# Reading the interface between a minibinder and a transcriptional repressor

The starting design was a 90-residue minibinder that laid two helices across a mostly helical surface of its target, a transcriptional repressor from Alphaproteobacteria. Every structure and outcome here came from computation, and none was measured.

Target sequence: MNRTRNEALVYEFLESHGKPASAYGILDALRQDGLKAPLQVYRALSKLIESGAVHRIESLNAFVACRHHHCGDSPVSIFMLCDQCEDVTETVDDSAASMLDQICATRGFTGARRVIEITGTCAACSGSAH

Starting binder sequence: MSYIERLAEEIAELAEENNLPVRLEVGAASSGRAALDVYSADPRAKFHFDILADLFGAEPDYEAEASAYREGGRIVHVLRVIALDEPASQ

The two are predicted to dock like this:
């Protein structure tokens, strides 16, 4: 991977952060590392998302580092967001992909991009008295 | 060169790097502050403009909004950035 310094800083922050961060949250966290301008963060995020190293969580307008290596796979990603601890689990399910394709086909709709986001409580937080 | 004009040049350069066709207009907000509008009919623009609106909208020196309208059977995406410390030129 030939990442620029700014791309590496953003990726490493998201990886170590372990939960979604907004674009501004990334900028704010990395100011002392030299990312002081909005466009520096934008450029880095744009490249990381293009490469698949970072995912956008649509419902949060926030970003996570990719934790699972889905090399070359056709993407229907399912993101499970814990609303207690903000942990994000990504999984891929071929049955879900087929179901979404069939729904689109029934309506004559060509799906270019498919996203499933589920909010709830993760197993760890369910074991707590919440 | 004014601060908003410099920003317009930087955004145009970034759009070119992403192969995103854009049209930029420098003007004034209703407040009299300098404003930049960025337009694109490319569907990918929504993704980019939402990120930029979040980044600039959270900075104290700016207001920013991403929006869209329909023109001629297509959707045109708009990013508006207002520089709060810069009055618009005539």
């Amino acid at each position: 991977m030939n990442r620029t310094r700014n791309e590496a800083l953003v990726y490493e922050f998201l990886e170590s952060h372990g939960k979604p961060a907004s674009a501004y949250g990334i900028l704010d966290a990395l100011r002392q590392d030299g990312l002081k301008a909005p466009l520096q963060v934008y450029r880095a995020l744009s490249k990381l998302i293009e490469s698949g190293a970072v995912h956008r969580i649509e419902s949060l307008n926030a970003f996570v580092a990719c934790r699972h290596h889905h090399c070359g796979d056709s993407p229907v990603s399912i993101f499970m967001l814990c609303d207690q601890c903000e942990d994000v689990t990504e999984t891929v399910d071929d049955s879900a992909a087929s179901m979404l394709d069939q729904i689109c086909a029934t309506r004559g709709f060509t799906g270019a991009r498919r996203v499933i986001e589920i909010t709830g409580t993760c197993a760890a937080c369910s074991g707590s008295a919440h | 060169m004014s601060y908003i004009e410099r920003l317009a040049e930087e955004i145009a350069e970034l759009a070119e790097e992403n192969n995103l066709p854009v049209r930029l207009e420098v003007g004034a907000a209703s407040s009299g502050r300098a404003a930049l509008d960025v337009y694109s009919a490319d569907p990918r623009a929504k993704f980019h403009f939402d990120i930029l609106a979040d980044l600039f909208g959270a900075e104290p020196d700016y207001e920013a909004e991403a929006s869209a309208y329909r023109e001629g059977g297509r959707i045109v995406h708009v990013l508006r950035v207002i520089a709060l410390d810069e009055p618009a030129s005539q």

The binder's second helix supplied most of the interface, with His48, Ile51, Leu52 and Leu55 gathered around target Tyr42. Its first helix ran past target Leu39 and Arg43. Each design below added one mutation to the working design, meaning the best so far, and was compared with it.

## The core of the second helix

The binder mutation p.Leu55Tyr gave a far poorer predicted binder. Leu55 had occupied a hydrophobic pocket lined by target Ala23, Leu27, Pro38, Val41 and Tyr42. With tyrosine, the binder could not be placed reliably, perhaps because the ring was too large for the pocket.

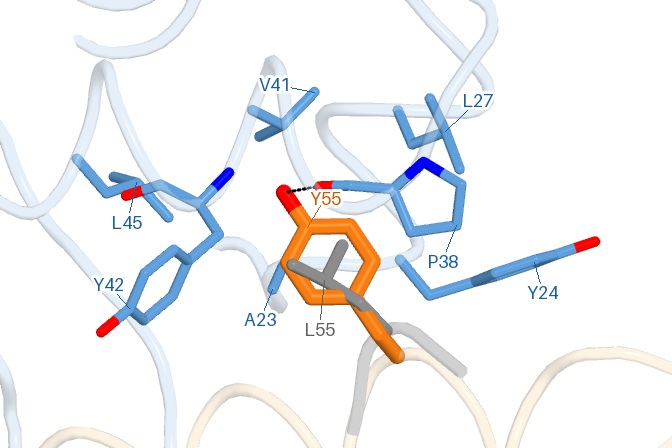
Binder p.Leu55Tyr, with the old side chain gray, the new one orange, and target residues including Ala23, Pro38 and Tyr42 blue. Dashes in these pictures mark polar contacts in a single prediction; the text counts only contacts that most of the models share.

Predicted affinity was lower with p.Ile51Asn. Asparagine still touched target Tyr42 and Phe63, as isoleucine had, but a polar amide was probably a poor partner for these aromatic rings.

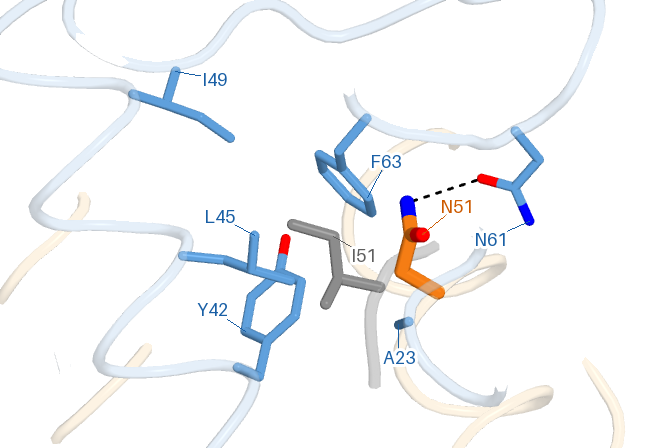
Binder p.Ile51Asn with target Tyr42, Leu45 and Phe63.

One residue along, p.Leu52Trp was computed to be strongly unfavorable. Both side chains rested against target Tyr42, so the contacts alone did not explain the drop. The indole may have needed more room than was available.

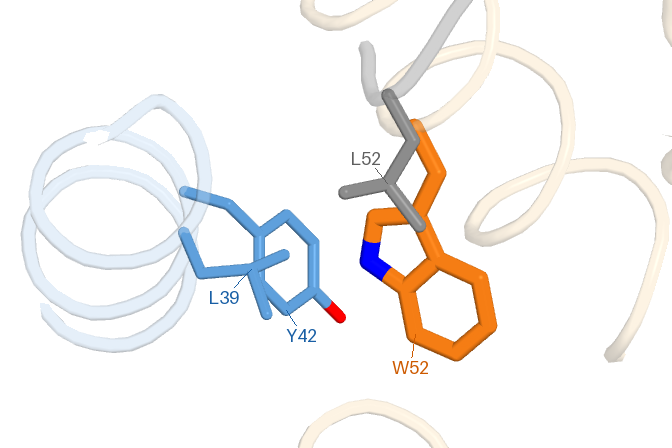
Binder p.Leu52Trp beside target Leu39 and Tyr42.

## The first helix

With p.Leu14Ile, predicted affinity was about the same, and leucine was retained. The two side chains, alike in size and hydrophobicity, both met target Leu39, Tyr42 and Arg43.

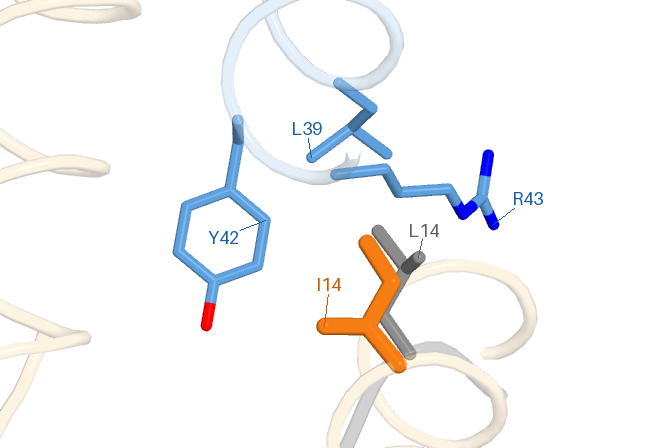
Binder p.Leu14Ile with target Leu39, Tyr42 and Arg43.

The p.Leu14Tyr design was predicted to bind more weakly. Tyrosine lost target Leu39 and hydrogen-bonded to target Ser46, while a backbone hydrogen bond appeared between binder Glu10 and target Arg43. The new bonds apparently did not pay for accommodating a larger residue.

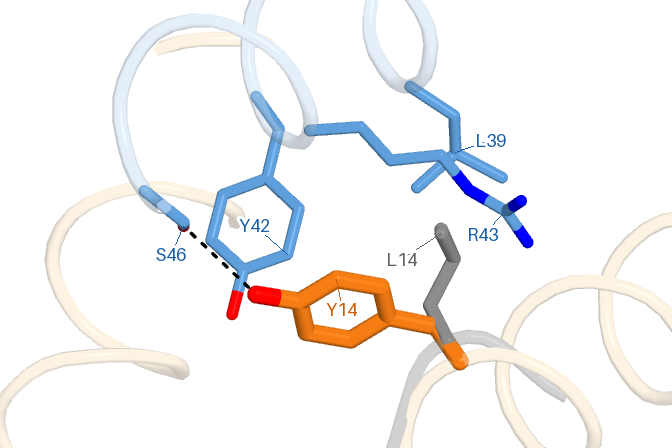
Binder p.Leu14Tyr near target Tyr42, Arg43 and Ser46.

## The end of the second helix and its loop

Introducing p.Asp54Tyr lowered predicted affinity sharply. Asp54 had hydrogen-bonded to the backbone of target Ala23 and Tyr24, at the start of a helix, where exposed NH groups typically welcome a carboxylate. Tyrosine could hardly fill that role, and the model gave no dependable arrangement of the complex.

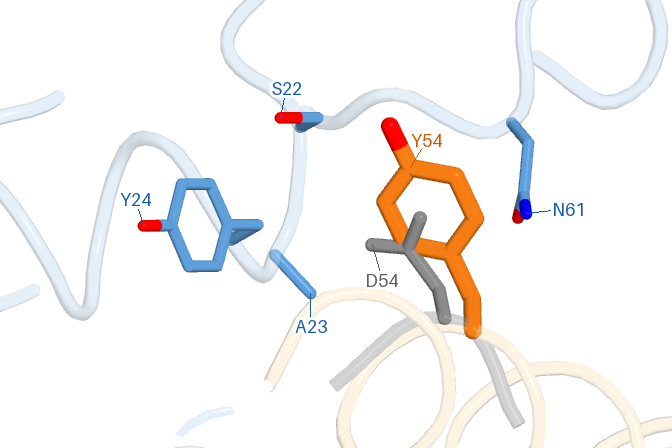
Binder p.Asp54Tyr with target Ser22, Ala23, Tyr24 and Asn61.

In the loop, p.Glu59Lys made a poorer predicted binder. A salt bridge to target Arg31 gave way to a contact with target Leu27. Either the lost bridge or the new positive charge near arginine could have been responsible.

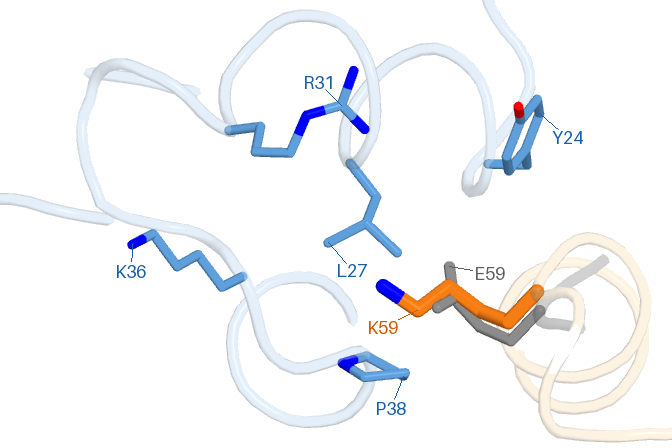
Binder p.Glu59Lys near target Leu27 and Arg31.

The p.Leu55Asn design was predicted to bind far more weakly. Its placement was too uncertain for contacts to be read, but a short polar side chain was presumably a poor substitute for leucine in the hydrophobic pocket.

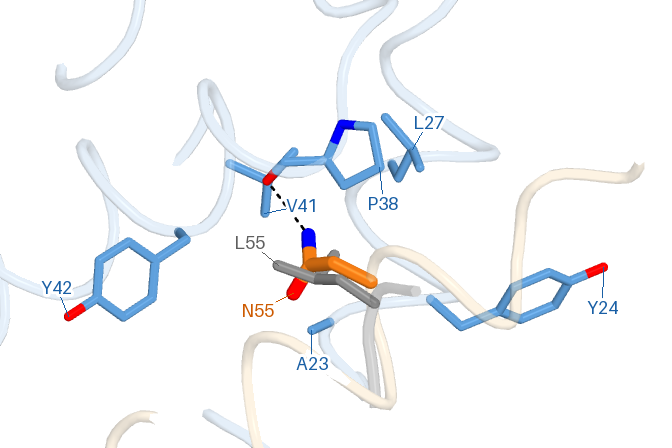
Binder p.Leu55Asn with target Ala23, Leu27, Pro38 and Val41.

## Across from target Tyr42 and Arg43

Back on the first helix, p.Leu14Trp was computed to be unfavorable. Tryptophan kept target Tyr42 and Arg43, but both this position and binder Phe56 lost touch with target Leu39. As with tyrosine, the backbone hydrogen bond involving binder Glu10 appeared, and bulk again seemed the likely problem.

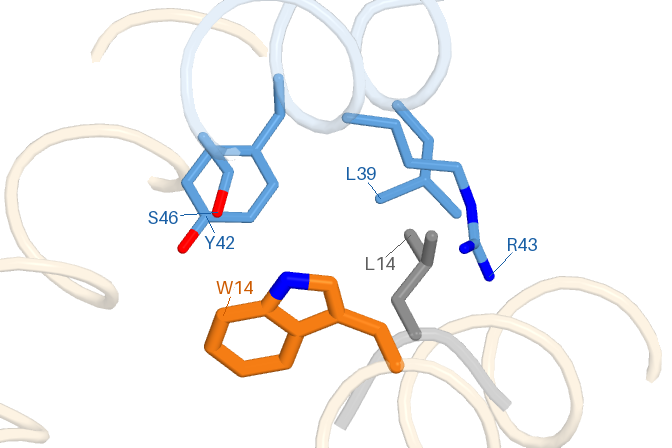
Binder p.Leu14Trp with target Leu39, Tyr42, Arg43 and Ser46.

Predicted affinity was higher with p.Leu14Val, which became the working design. Valine kept target Tyr42 and Arg43 while giving up Leu39, and binder Lys46 came close to the like-charged target Arg56. Neither change suggested a gain, though a smaller residue may have let the helix settle more comfortably.

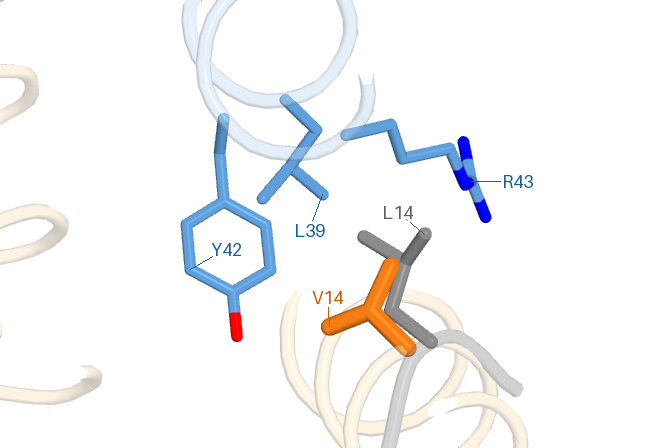
Binder p.Leu14Val beside target Leu39, Tyr42 and Arg43.

## The hydrophobic faces of both helices

On the Val14 background, p.Leu55Gln was predicted to weaken binding. Glutamine hydrogen-bonded to the backbone of target Ala23 but no longer reached Leu27 or Tyr42, and binder Asp54 lost its bond to target Tyr24. The new polar contact seemed insufficient to replace leucine's hydrophobic fit.

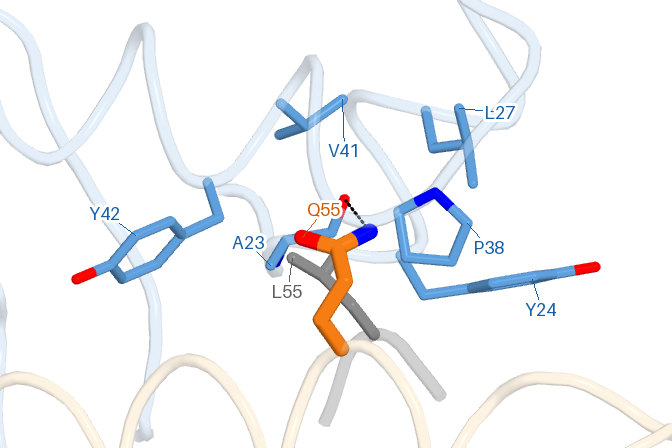
Binder p.Leu55Gln with target Ala23, Pro38 and Val41.

The p.Leu52Phe design was a poorer predicted binder. Phenylalanine kept target Tyr42 and added Leu39, and binder Asn18 gained a hydrogen bond to target Ser46, so the contacts did not account for the result. Together with tryptophan, it suggested that aromatic bulk did not suit this position.

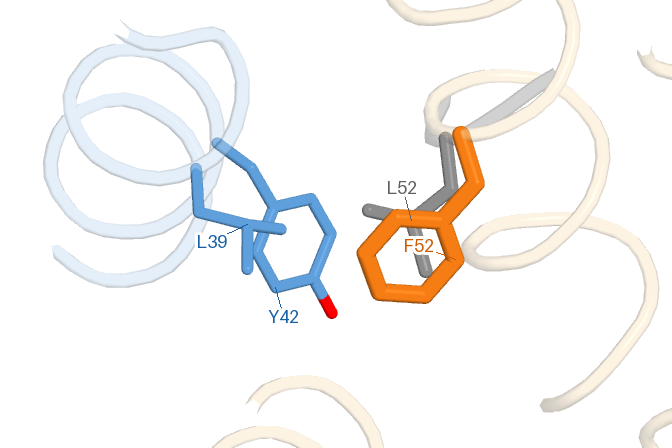
Binder p.Leu52Phe beside target Leu39 and Tyr42.

Predicted affinity fell steeply with p.Ile51Tyr. Tyrosine kept target Tyr42 and Phe63, reached Leu45 and hydrogen-bonded to Ser46. Binder Asp54, however, traded its backbone bonds with target Ala23 and Tyr24 for a bond to Asn61. The large ring may have shifted the helix off that anchor, outweighing the added contacts.

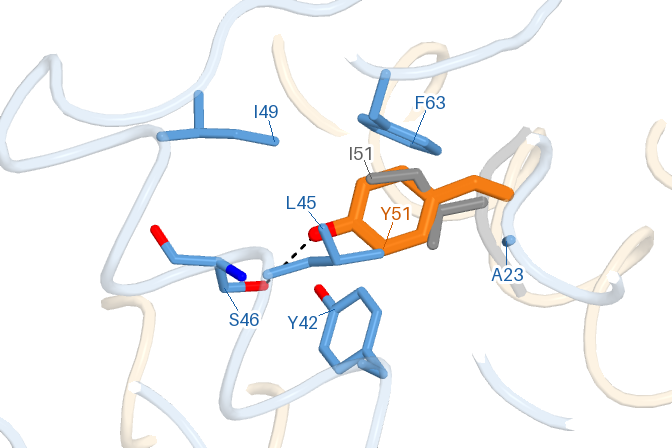
Binder p.Ile51Tyr with target Tyr42, Leu45, Ser46 and Phe63.

The p.Val14Ala design was predicted to bind more tightly and was carried forward. Alanine still touched target Tyr42 and Arg43, binder Ile11 regained target Leu39, and binder Lys46 was no longer close to target Arg56. The series at position 14 was consistent with limited space: aromatics ranked below leucine, isoleucine matched it, and each step down in size helped.

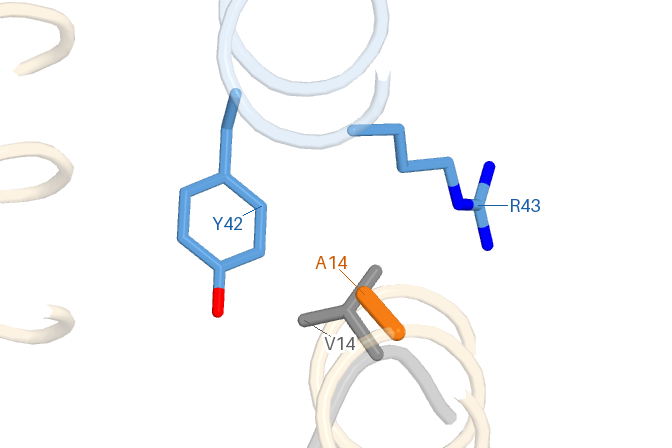
Binder p.Val14Ala with target Tyr42 and Arg43.

## From the loop back along the second helix

With Ala14 in place, p.Glu59Gln left predicted affinity essentially unchanged, so glutamate stayed. Glutamine gave up the salt bridge to target Arg31 and the contact with Leu27, touching Pro38 instead. The bridge therefore looked dispensable, which pointed to positive charge as the likelier trouble with lysine.

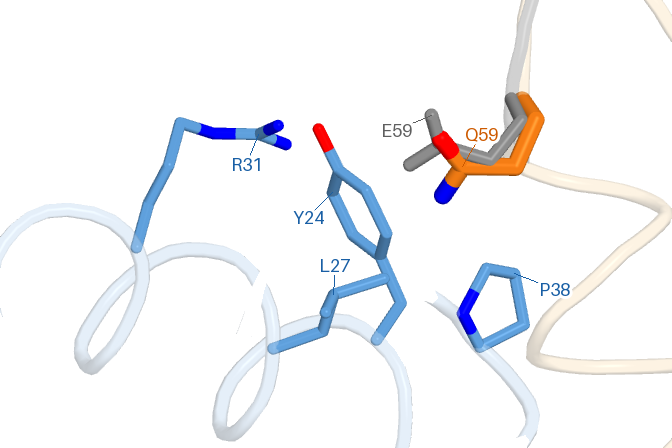
Binder p.Glu59Gln near target Leu27, Arg31 and Pro38.

The mutation p.Leu55Thr was computed to be unfavorable. Threonine retained most of the pocket contacts but fell short of target Leu27, and binder Asp54 lost its bonds to the target backbone. A shorter, more polar residue probably filled the pocket less well and unsettled its neighbor.

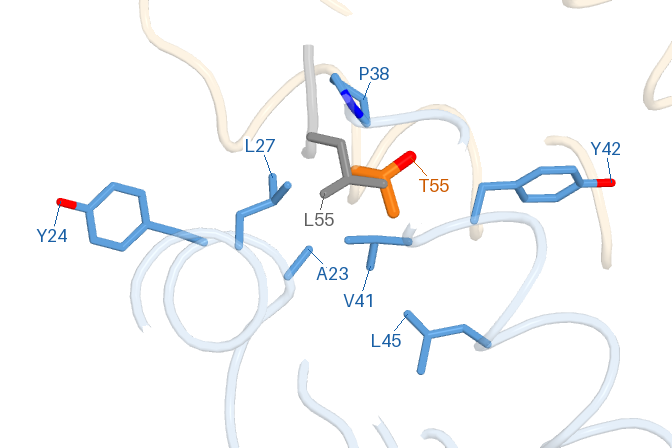
Binder p.Leu55Thr with target Ala23, Leu27, Val41 and Tyr42.

A better predicted binder came from p.Phe47Met, which was kept. Methionine lay against target Ile49 and Arg56, just as phenylalanine had, and binder Lys46 again approached Arg56. These contacts did not explain the gain, although a flexible side chain may have followed the surface better than a rigid ring.

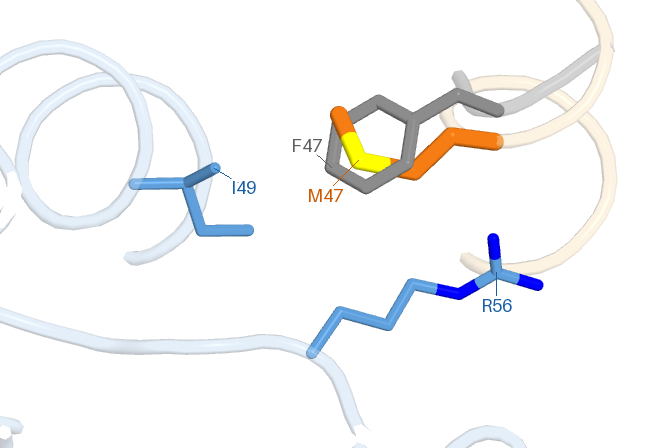
Binder p.Phe47Met beside target Ile49 and Arg56.

## The whole interface

The best design differed from the start by p.Leu14Ala, reached through valine, and p.Phe47Met. It was predicted to bind far more tightly than the starting design, and its interface was modelled with confidence.

Final binder sequence: MSYIERLAEEIAEAAEENNLPVRLEVGAASSGRAALDVYSADPRAKMHFDILADLFGAEPDYEAEASAYREGGRIVHVLRVIALDEPASQ

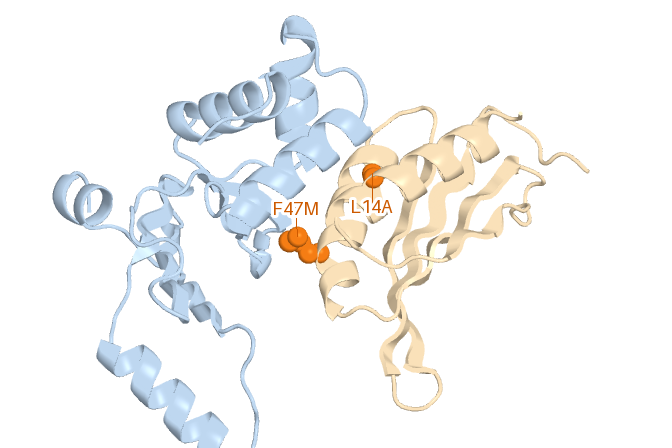
The final complex, with the target pale blue, the binder pale orange, and the side chains from p.Leu14Ala and p.Phe47Met as orange spheres.

For this target, the predictions favored a medium-sized aliphatic core on the binder's second helix: Ile51 against target Tyr42 and Phe63, Leu52 against Tyr42, and Leu55 in the pocket around Ala23, Pro38 and Val41. Beside it, they favored binder Asp54 bonded to the backbone of target Ala23 and Tyr24. Binder position 14 did best with a small side chain, and position 47 with methionine over phenylalanine. Binder Glu17, His48 and Asp50 made polar contacts with target Arg43, Tyr42 and Arg56, respectively, but were never varied.

The predictions disfavored aromatic residues at binder positions 14, 51, 52, 54 and 55, polar replacements at 51 and 55, and lysine at 59, where neutral glutamine was tolerated. Overall, they favored side chains that suited the size and polarity of each site, even when a larger one made additional contacts.